The target is adenylate kinase from Clostridium tetani.

Target sequence: MNIILLGPPGAGKGTQAKLISEKYSIPHISTGDIFRKNISNKTPLGMEAKSYMDKGQLVPDELTIEIVKDRLGEEDCKNGFLLDGFPRTVKQAEALDEFLQNKSSKTDAALLIDVPQELILERMTGRRVCGECGASYHIKFITPKTEGVCDLCGGKLVQRKDDTKETVLERLEVYSKQTQPLIEYYKNKNVLLALDGTKEKNEVFENISNVLGAIN

Starting minibinder: MFDFDDFKEVLEELGFEIYHEMEKQYGLTQLKVKKTEDPDETYTLFLQDDDDDDDDDDEPNLHLTIENPKGEIYEAKARSYKQALEAFLEFQ

Predicted complex (target, then binder):
């Protein structure tokens, strides 16, 4: 089962990705992880990508597509994958679908975890993290035992710089501009599955499981 | 909070010069640093944030890859940029 994961920051994609990956025994794959592993293993594709990074340049789309295709051809992907952070453009989505078609496969689902902007703002602006160990909390939803103090290490809880209202709104605008064409692409392919991400995490996962279980 | 800007600032305070930074792409950031007192001692750091949303578990979500002057690779997982800095300093 080949799944593309879509959703704004703060939608709960990471939580659902773990549950999906475990249920269907498919790897959760991010594009950044692909780059990092290829660079650390000094593969030809990794070294080519690194040459662009060393120059402060964006890795070309053709190279990014090639390195993703190479990852998806590995043994752990034989029963499918959950791909996160790729595609980011319609051109990349078309290249992925062509690759899968050439392997007598397809994108089975593009999962969109949909959350209204007001709830994203509440989730992200209320997030607190331990400055020492990185443990995550929320002023309303995941409160520590002692206000402002990490339960794990006793460090001070702080707001991330990018969790301010202004910054979150900018991230949402960038997401919307980048992702809307992808949503339209996958809708036109009849593989877009929109899920209500406002529900409790286990209910969201149950709904995901139901829609994925209906795919033939 | 000890963020990526603080990570860079402390590296410079500890005698490393940041002479190259790649802006984040696909969650991956690259830094190149050298020791001020030994400019031939250069390091390439890759920092990847695997999680951009909500996470209620205790698993590390920051991956650090370090290439030393000899081209040898060291990798570490961290929950914060402070832990990533500590991992880099221990690799020294």
């Amino acid at each position: 089962m080949n799944i593309i994961l879509l959703g704004p920051p703060g939608a709960g994609k990471g939580t659902q990705a773990k549950l999906i990956s475990e249920k269907y025994s498919i790897p959760h794959i991010s594009t950044g992880d692909i780059f990092r592993k290829n660079i650390s293993n000094k593969t030809p594709l990794g070294m080519e990508a690194k040459s662009y990074m060393d120059k402060g340049q964006l890795v070309p789309d053709e190279l990014t597509i090639e390195i993703v295709k190479d990852r998806l051809g590995e043994e752990d992907c034989k029963n499918g994958f959950l791909l996160d952070g790729f595609p980011r453009t319609v051109k990349q989505a078309e290249a992925l679908d062509e690759f899968l078609q050439n392997k007598s496969s397809k994108t089975d689902a593009a999962l969109l975890i949909d959350v209204p902007q007001e709830l994203i703002l509440e989730r992200m602006t209320g997030r607190r993290v331990c400055g020492e160990c990185g443990a995550s909390y929320h002023i309303k939803f995941i409160t520590p035992k002692t206000e402002g103090v990490c339960d794990l290490c006793g460090g001070k809880l702080v707001q991330r710089k990018d969790d301010t209202k202004e910054t979150v709104l900018e991230r949402l605008e960038v997401y919307s501009k980048q992702t809307q064409p992808l949503i339209e692409y996958y809708k036109n392919k009849n593989v877009l599955l929109a899920l209500d991400g406002t529900k409790e995490k286990n209910e969201v996962f149950e709904n995901i499981s139901n829609v994925l279980g209906a795919i033939n | 909070m000890f963020d990526f800007d603080d990570f860079k600032e402390v590296l410079e305070e500890l005698g490393f010069e940041i002479y190259h930074e790649m802006e984040k792409q696909y969650g991956l950031t690259q830094l190149k640093v050298k020791k001020t007192e030994d400019p031939d001692e250069t390091y390439t750091l890759f920092l990847q944030d695997d999680d951009d949303d909500d996470d209620d578990d205790d698993e590390p979500n920051l991956h650090l890859t370090i290439e030393n002057p000899k081209g040898e690779i060291y990798e570490a997982k961290a929950r914060s940029y402070k832990q990533a800095l500590e991992a880099f300093l221990e690799f020294q």

All structures and outcomes here are computed predictions, and none has been measured in an experiment.

The first mutant carries D55P, in the binder's aspartate-rich loop, where D55 has no lasting contact with the target. Affinity is expected to stay about the same, so the starting design is kept. The proline rests against the target's R123, M124 and R127, and its backbone hydrogen-bonds to S136. Losses elsewhere, including a hydrogen bond from binder Q48 to target R36, may offset these gains.

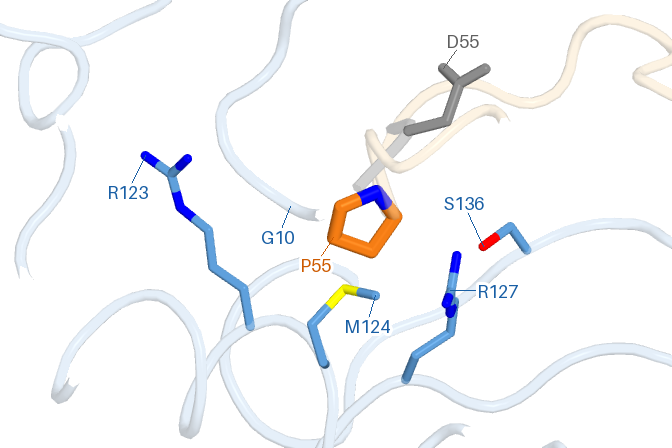
D55P near the target's R123, M124, R127 and S136, with the old side chain in gray, the new one in orange and target residues in blue. Dashes in these pictures mark polar contacts in a single prediction; the text counts only contacts that most of the models share.

The next mutant combines D55P with two other loop replacements, M22S and S80I. M22 lies against the target's M53, while S80 hydrogen-bonds to the backbone of target E132. Together they are expected to enhance affinity, and this becomes the best design so far. S22 only grazes M53, P55 meets the target's R127 and S136, and I80 settles against E132 and G134. Since D55P did little alone, the benefit probably needs one or both of its companions.

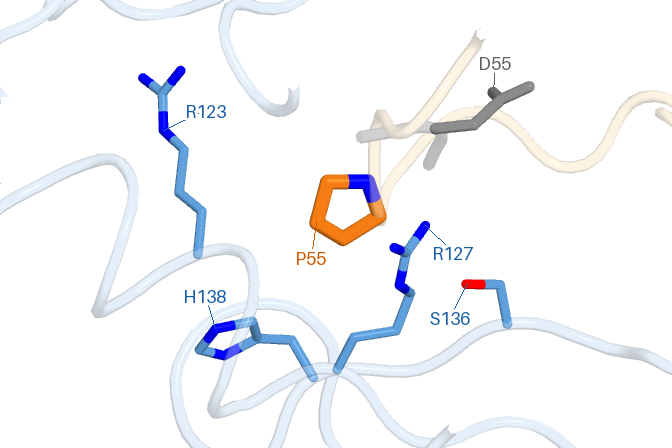
D55P in the combined mutant, beside the target's R123, R127, S136 and H138.

P55Y then puts an aromatic ring where the proline touches the target's R127 and S136. No real change in affinity is expected, and proline stays. Tyrosine keeps the backbone bond to S136 and reaches the target's R123, H138, F141 and I142, but binder D53 loses its hold on R127, perhaps cancelling the extra packing.

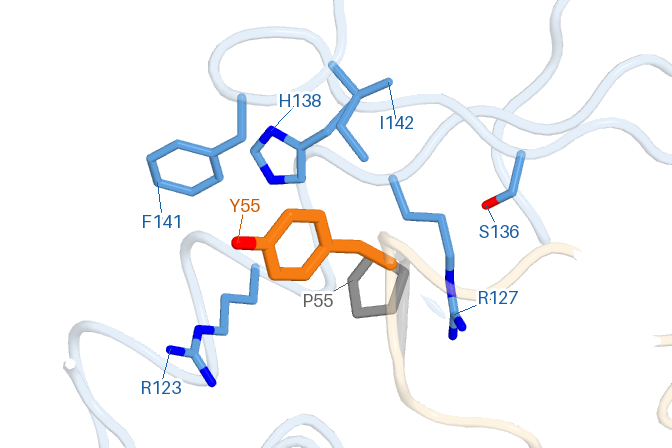
P55Y with the target's R123, S136, H138, F141 and I142.

Three loop replacements come together in D53Y, D56G and I80V. D53 forms salt bridges with the target's R127, R160 and R171, D56 skims its T15, I142 and K201, and I80 leans on its E132 and G134. This mutant is expected to reduce affinity slightly and is set aside. Y53 lies against the target's R123, M124, R127 and H138, G56 only brushes I142, and V80 retains just G134. Removing negative charge near so many arginines is a plausible cause, though no replacement is tested alone.

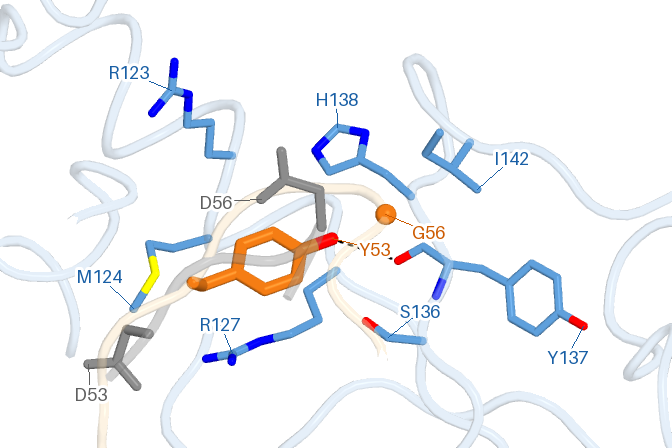
D53Y and D56G among the target's R123, M124, R127, H138 and I142.

In the binder's second helix, K82S replaces a lysine that forms a salt bridge with the target's E132. Predicted affinity hardly moves, so K82 remains. The serine makes only glancing contact with target G131. The bridge may be worth little, as is common for charge pairs exposed to water.

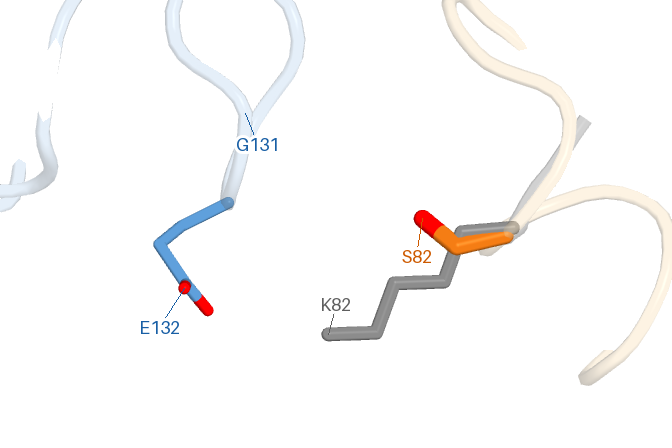
K82S beside the target's G131 and E132.

I73L reshapes a side chain on the binder's fifth strand that rests on the target's S40. It is expected to leave affinity much as it was and is not adopted. Leucine touches the same serine, suggesting that either branching pattern fits.

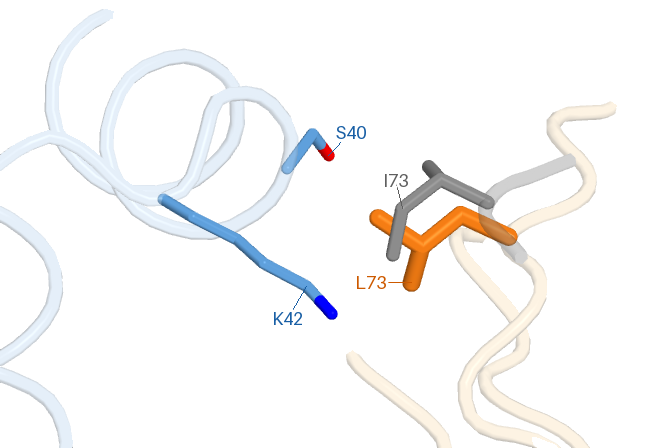
I73L near the target's S40 and K42.

With I80T, a smaller, polar residue replaces the loop isoleucine lying against the target's E132 and G134. Expected affinity is about the same, and I80 is retained. Threonine just skims the target's C130 and G134, while binder D57 gains a salt bridge to target K18. Either the isoleucine's packing matters little or shifts elsewhere compensate.

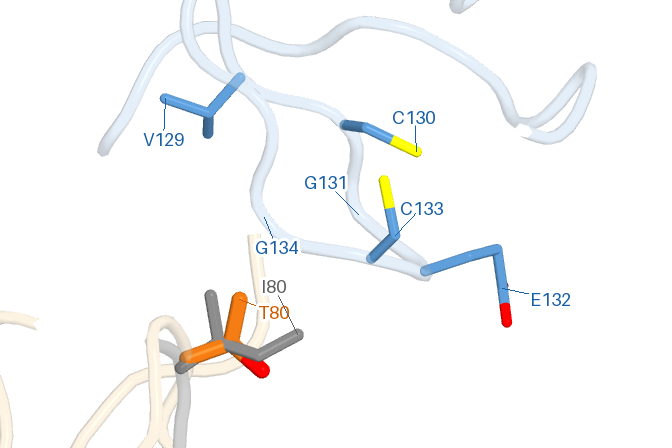
I80T alongside the target's stretch from V129 to G134.

Another mutant adds hydrophobic side chains through S22L and D56I in loops and Q83L in the second helix. S22 and D56 have only faint target contacts, and Q83 hydrogen-bonds to the backbone of target C133. The set is expected to be neutral for affinity, and none of it is kept. On the target, L22 now covers M53, G56 and Q57, I56 reaches R123, F141 and I142, and L83 touches C133. Lost polar contacts may balance the added packing.

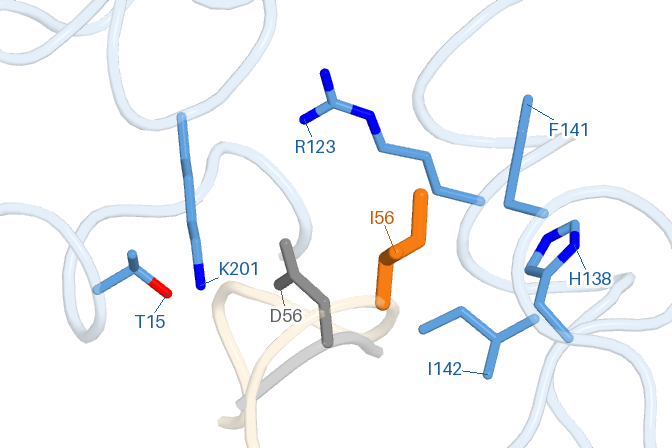
D56I with the target's T15, R123, F141, I142 and K201.

On the binder's fourth strand, T65V swaps a hydroxyl for a methyl group in a residue that sits against the target's R36. This replacement is expected to enhance affinity slightly, and it joins the best design so far. Valine keeps R36 and adds target S40. A nonpolar side chain of similar size probably fits better against the carbon portions of these helix residues.

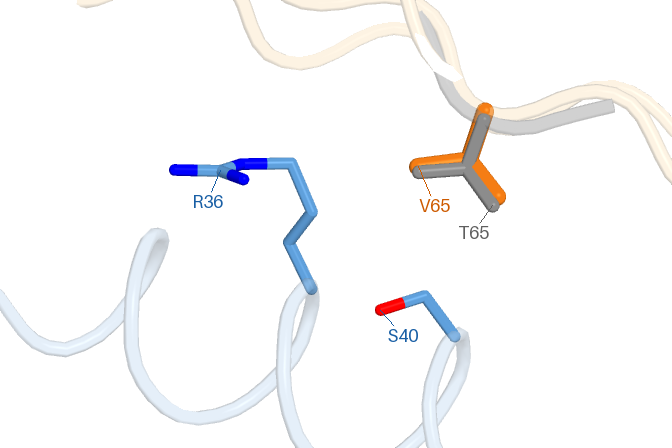
T65V facing the target's R36 and S40.

D51E lengthens a residue in the acidic loop whose backbone hydrogen-bonds to the target's R171. Little change in affinity is expected, so aspartate stays. Glutamate preserves that bond and forms a salt bridge with target R88. The cost of ordering a longer side chain may absorb the gain.

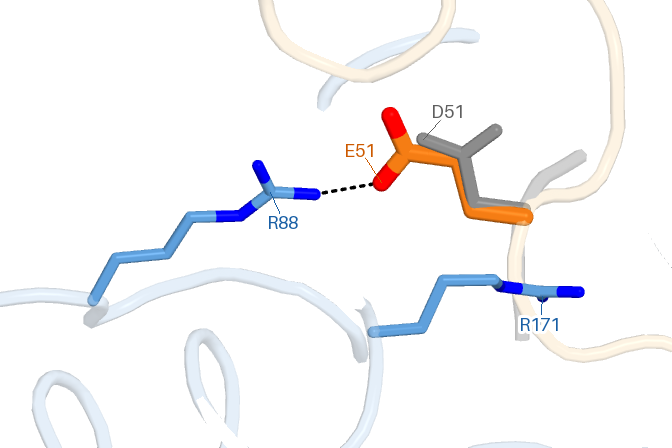
D51E with the target's R88 and R171.

E23P changes a binder loop residue that lies against the target's L58. The mutant is expected to enhance affinity by a small margin and is carried forward. Proline touches both G56 and L58 of the target, while binder H20 and S22 settle onto target D54 and M53, respectively. Its ring may hold the loop in a shape that suits this surface.

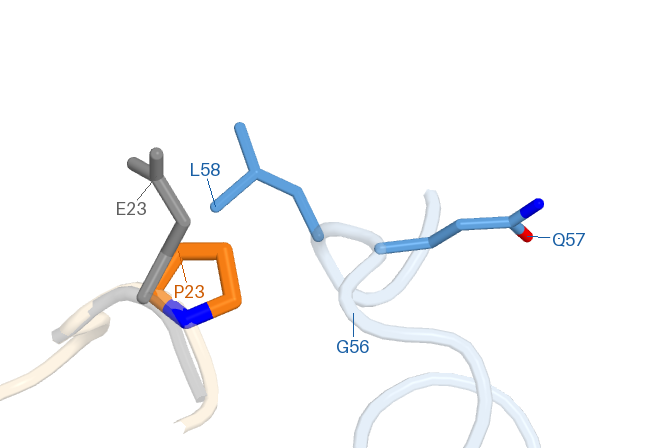
E23P next to the target's G56, Q57 and L58.

Next come M1G at the binder's N terminus, D6E in its first helix and Q48H on its third strand. On the target, M1 contacts V129, V158 and R160, D6 pairs with K161, and Q48 hydrogen-bonds to D33 and R36. Affinity is expected to hold roughly steady, and the best design so far stands. G1 and E6 keep only faint contacts, whereas H48 lies against target G32, D33 and R36 and still bonds to R36. New hydrogen bonds from binder D52 may help make up the losses.

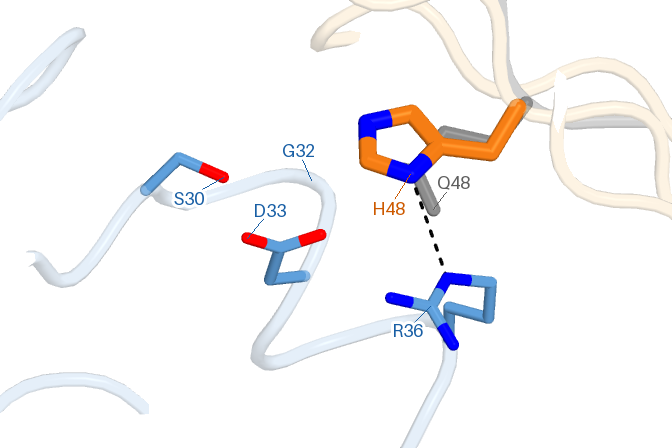
Q48H near the target's S30, G32, D33 and R36.

M1G is also tried with T36K in a loop and T44D on the third strand. M1 again starts against the target's V129, V158 and R160, and neither threonine has a persistent target contact. The expected effect on affinity is negligible, so all three are dropped. G1 makes a backbone hydrogen bond with target Q159, and K36 stays out of contact. D44 pairs with the target's K50 but sits near its D54, so attraction and repulsion may cancel.

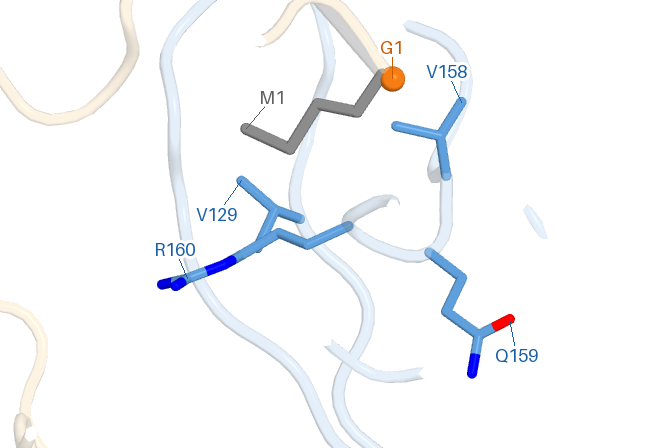
M1G beside the target's V129, V158, Q159 and R160.

E90D shortens a residue in the binder's second helix that has no regular contact with the target. Affinity is expected to be essentially unchanged, and E90 is kept. Aspartate does not engage the target either, and no direct contact explains the accompanying shifts in the acidic loop.

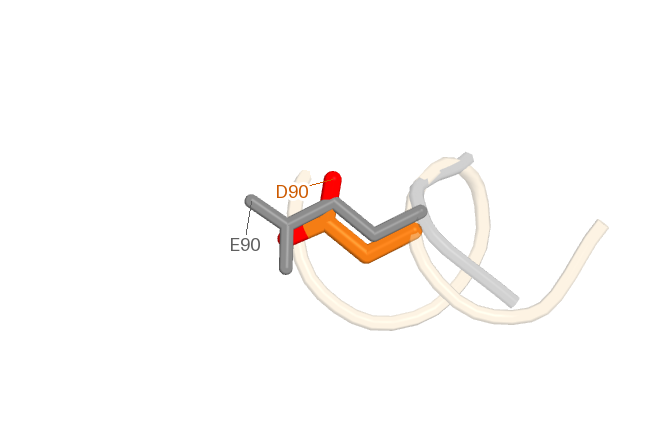
E90D, with no target residue close enough to be drawn.

The best design overall carries M22S, E23P, D55P, T65V and S80I, which together are expected to enhance affinity greatly over the start.

Final sequence: MFDFDDFKEVLEELGFEIYHESPKQYGLTQLKVKKTEDPDETYTLFLQDDDDDDPDDDEPNLHLVIENPKGEIYEAKARIYKQALEAFLEFQ

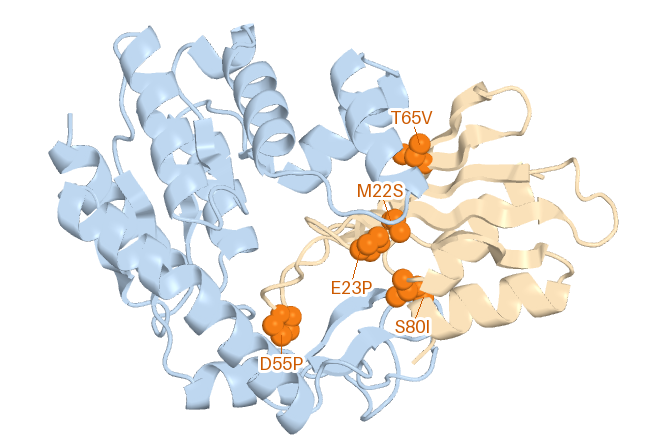
The final complex, with the target in pale blue, the binder in pale orange and the side chains that differ from the start as orange spheres.

The predictions favor a binder that combines close packing with complementary charge. Binder Y26 nestles among the target's T31, F35, T64 and R88 and hydrogen-bonds to Q92, while hydrophobic L28 and F46 cover target M53. Acidic binder residues D3, E59, E67 and E75 pair with the target's K161, K18, K42 and R36, respectively. None of these binder positions is varied, so their roles are inferred from contacts alone.

The clearest individual preferences, both slight, are for proline at binder position 23, against target G56 and L58, and valine at 65, against target R36 and S40. Binder S22, P55 and I80 are favored as a group, although each can be exchanged in some mutant with little predicted cost. Extra bulk or an added salt bridge is no guarantee of better predicted affinity. The change to avoid is stripping the acids from binder positions 53 and 56 while shrinking 80, which suggests keeping that acidic loop charged where it faces the target's arginines.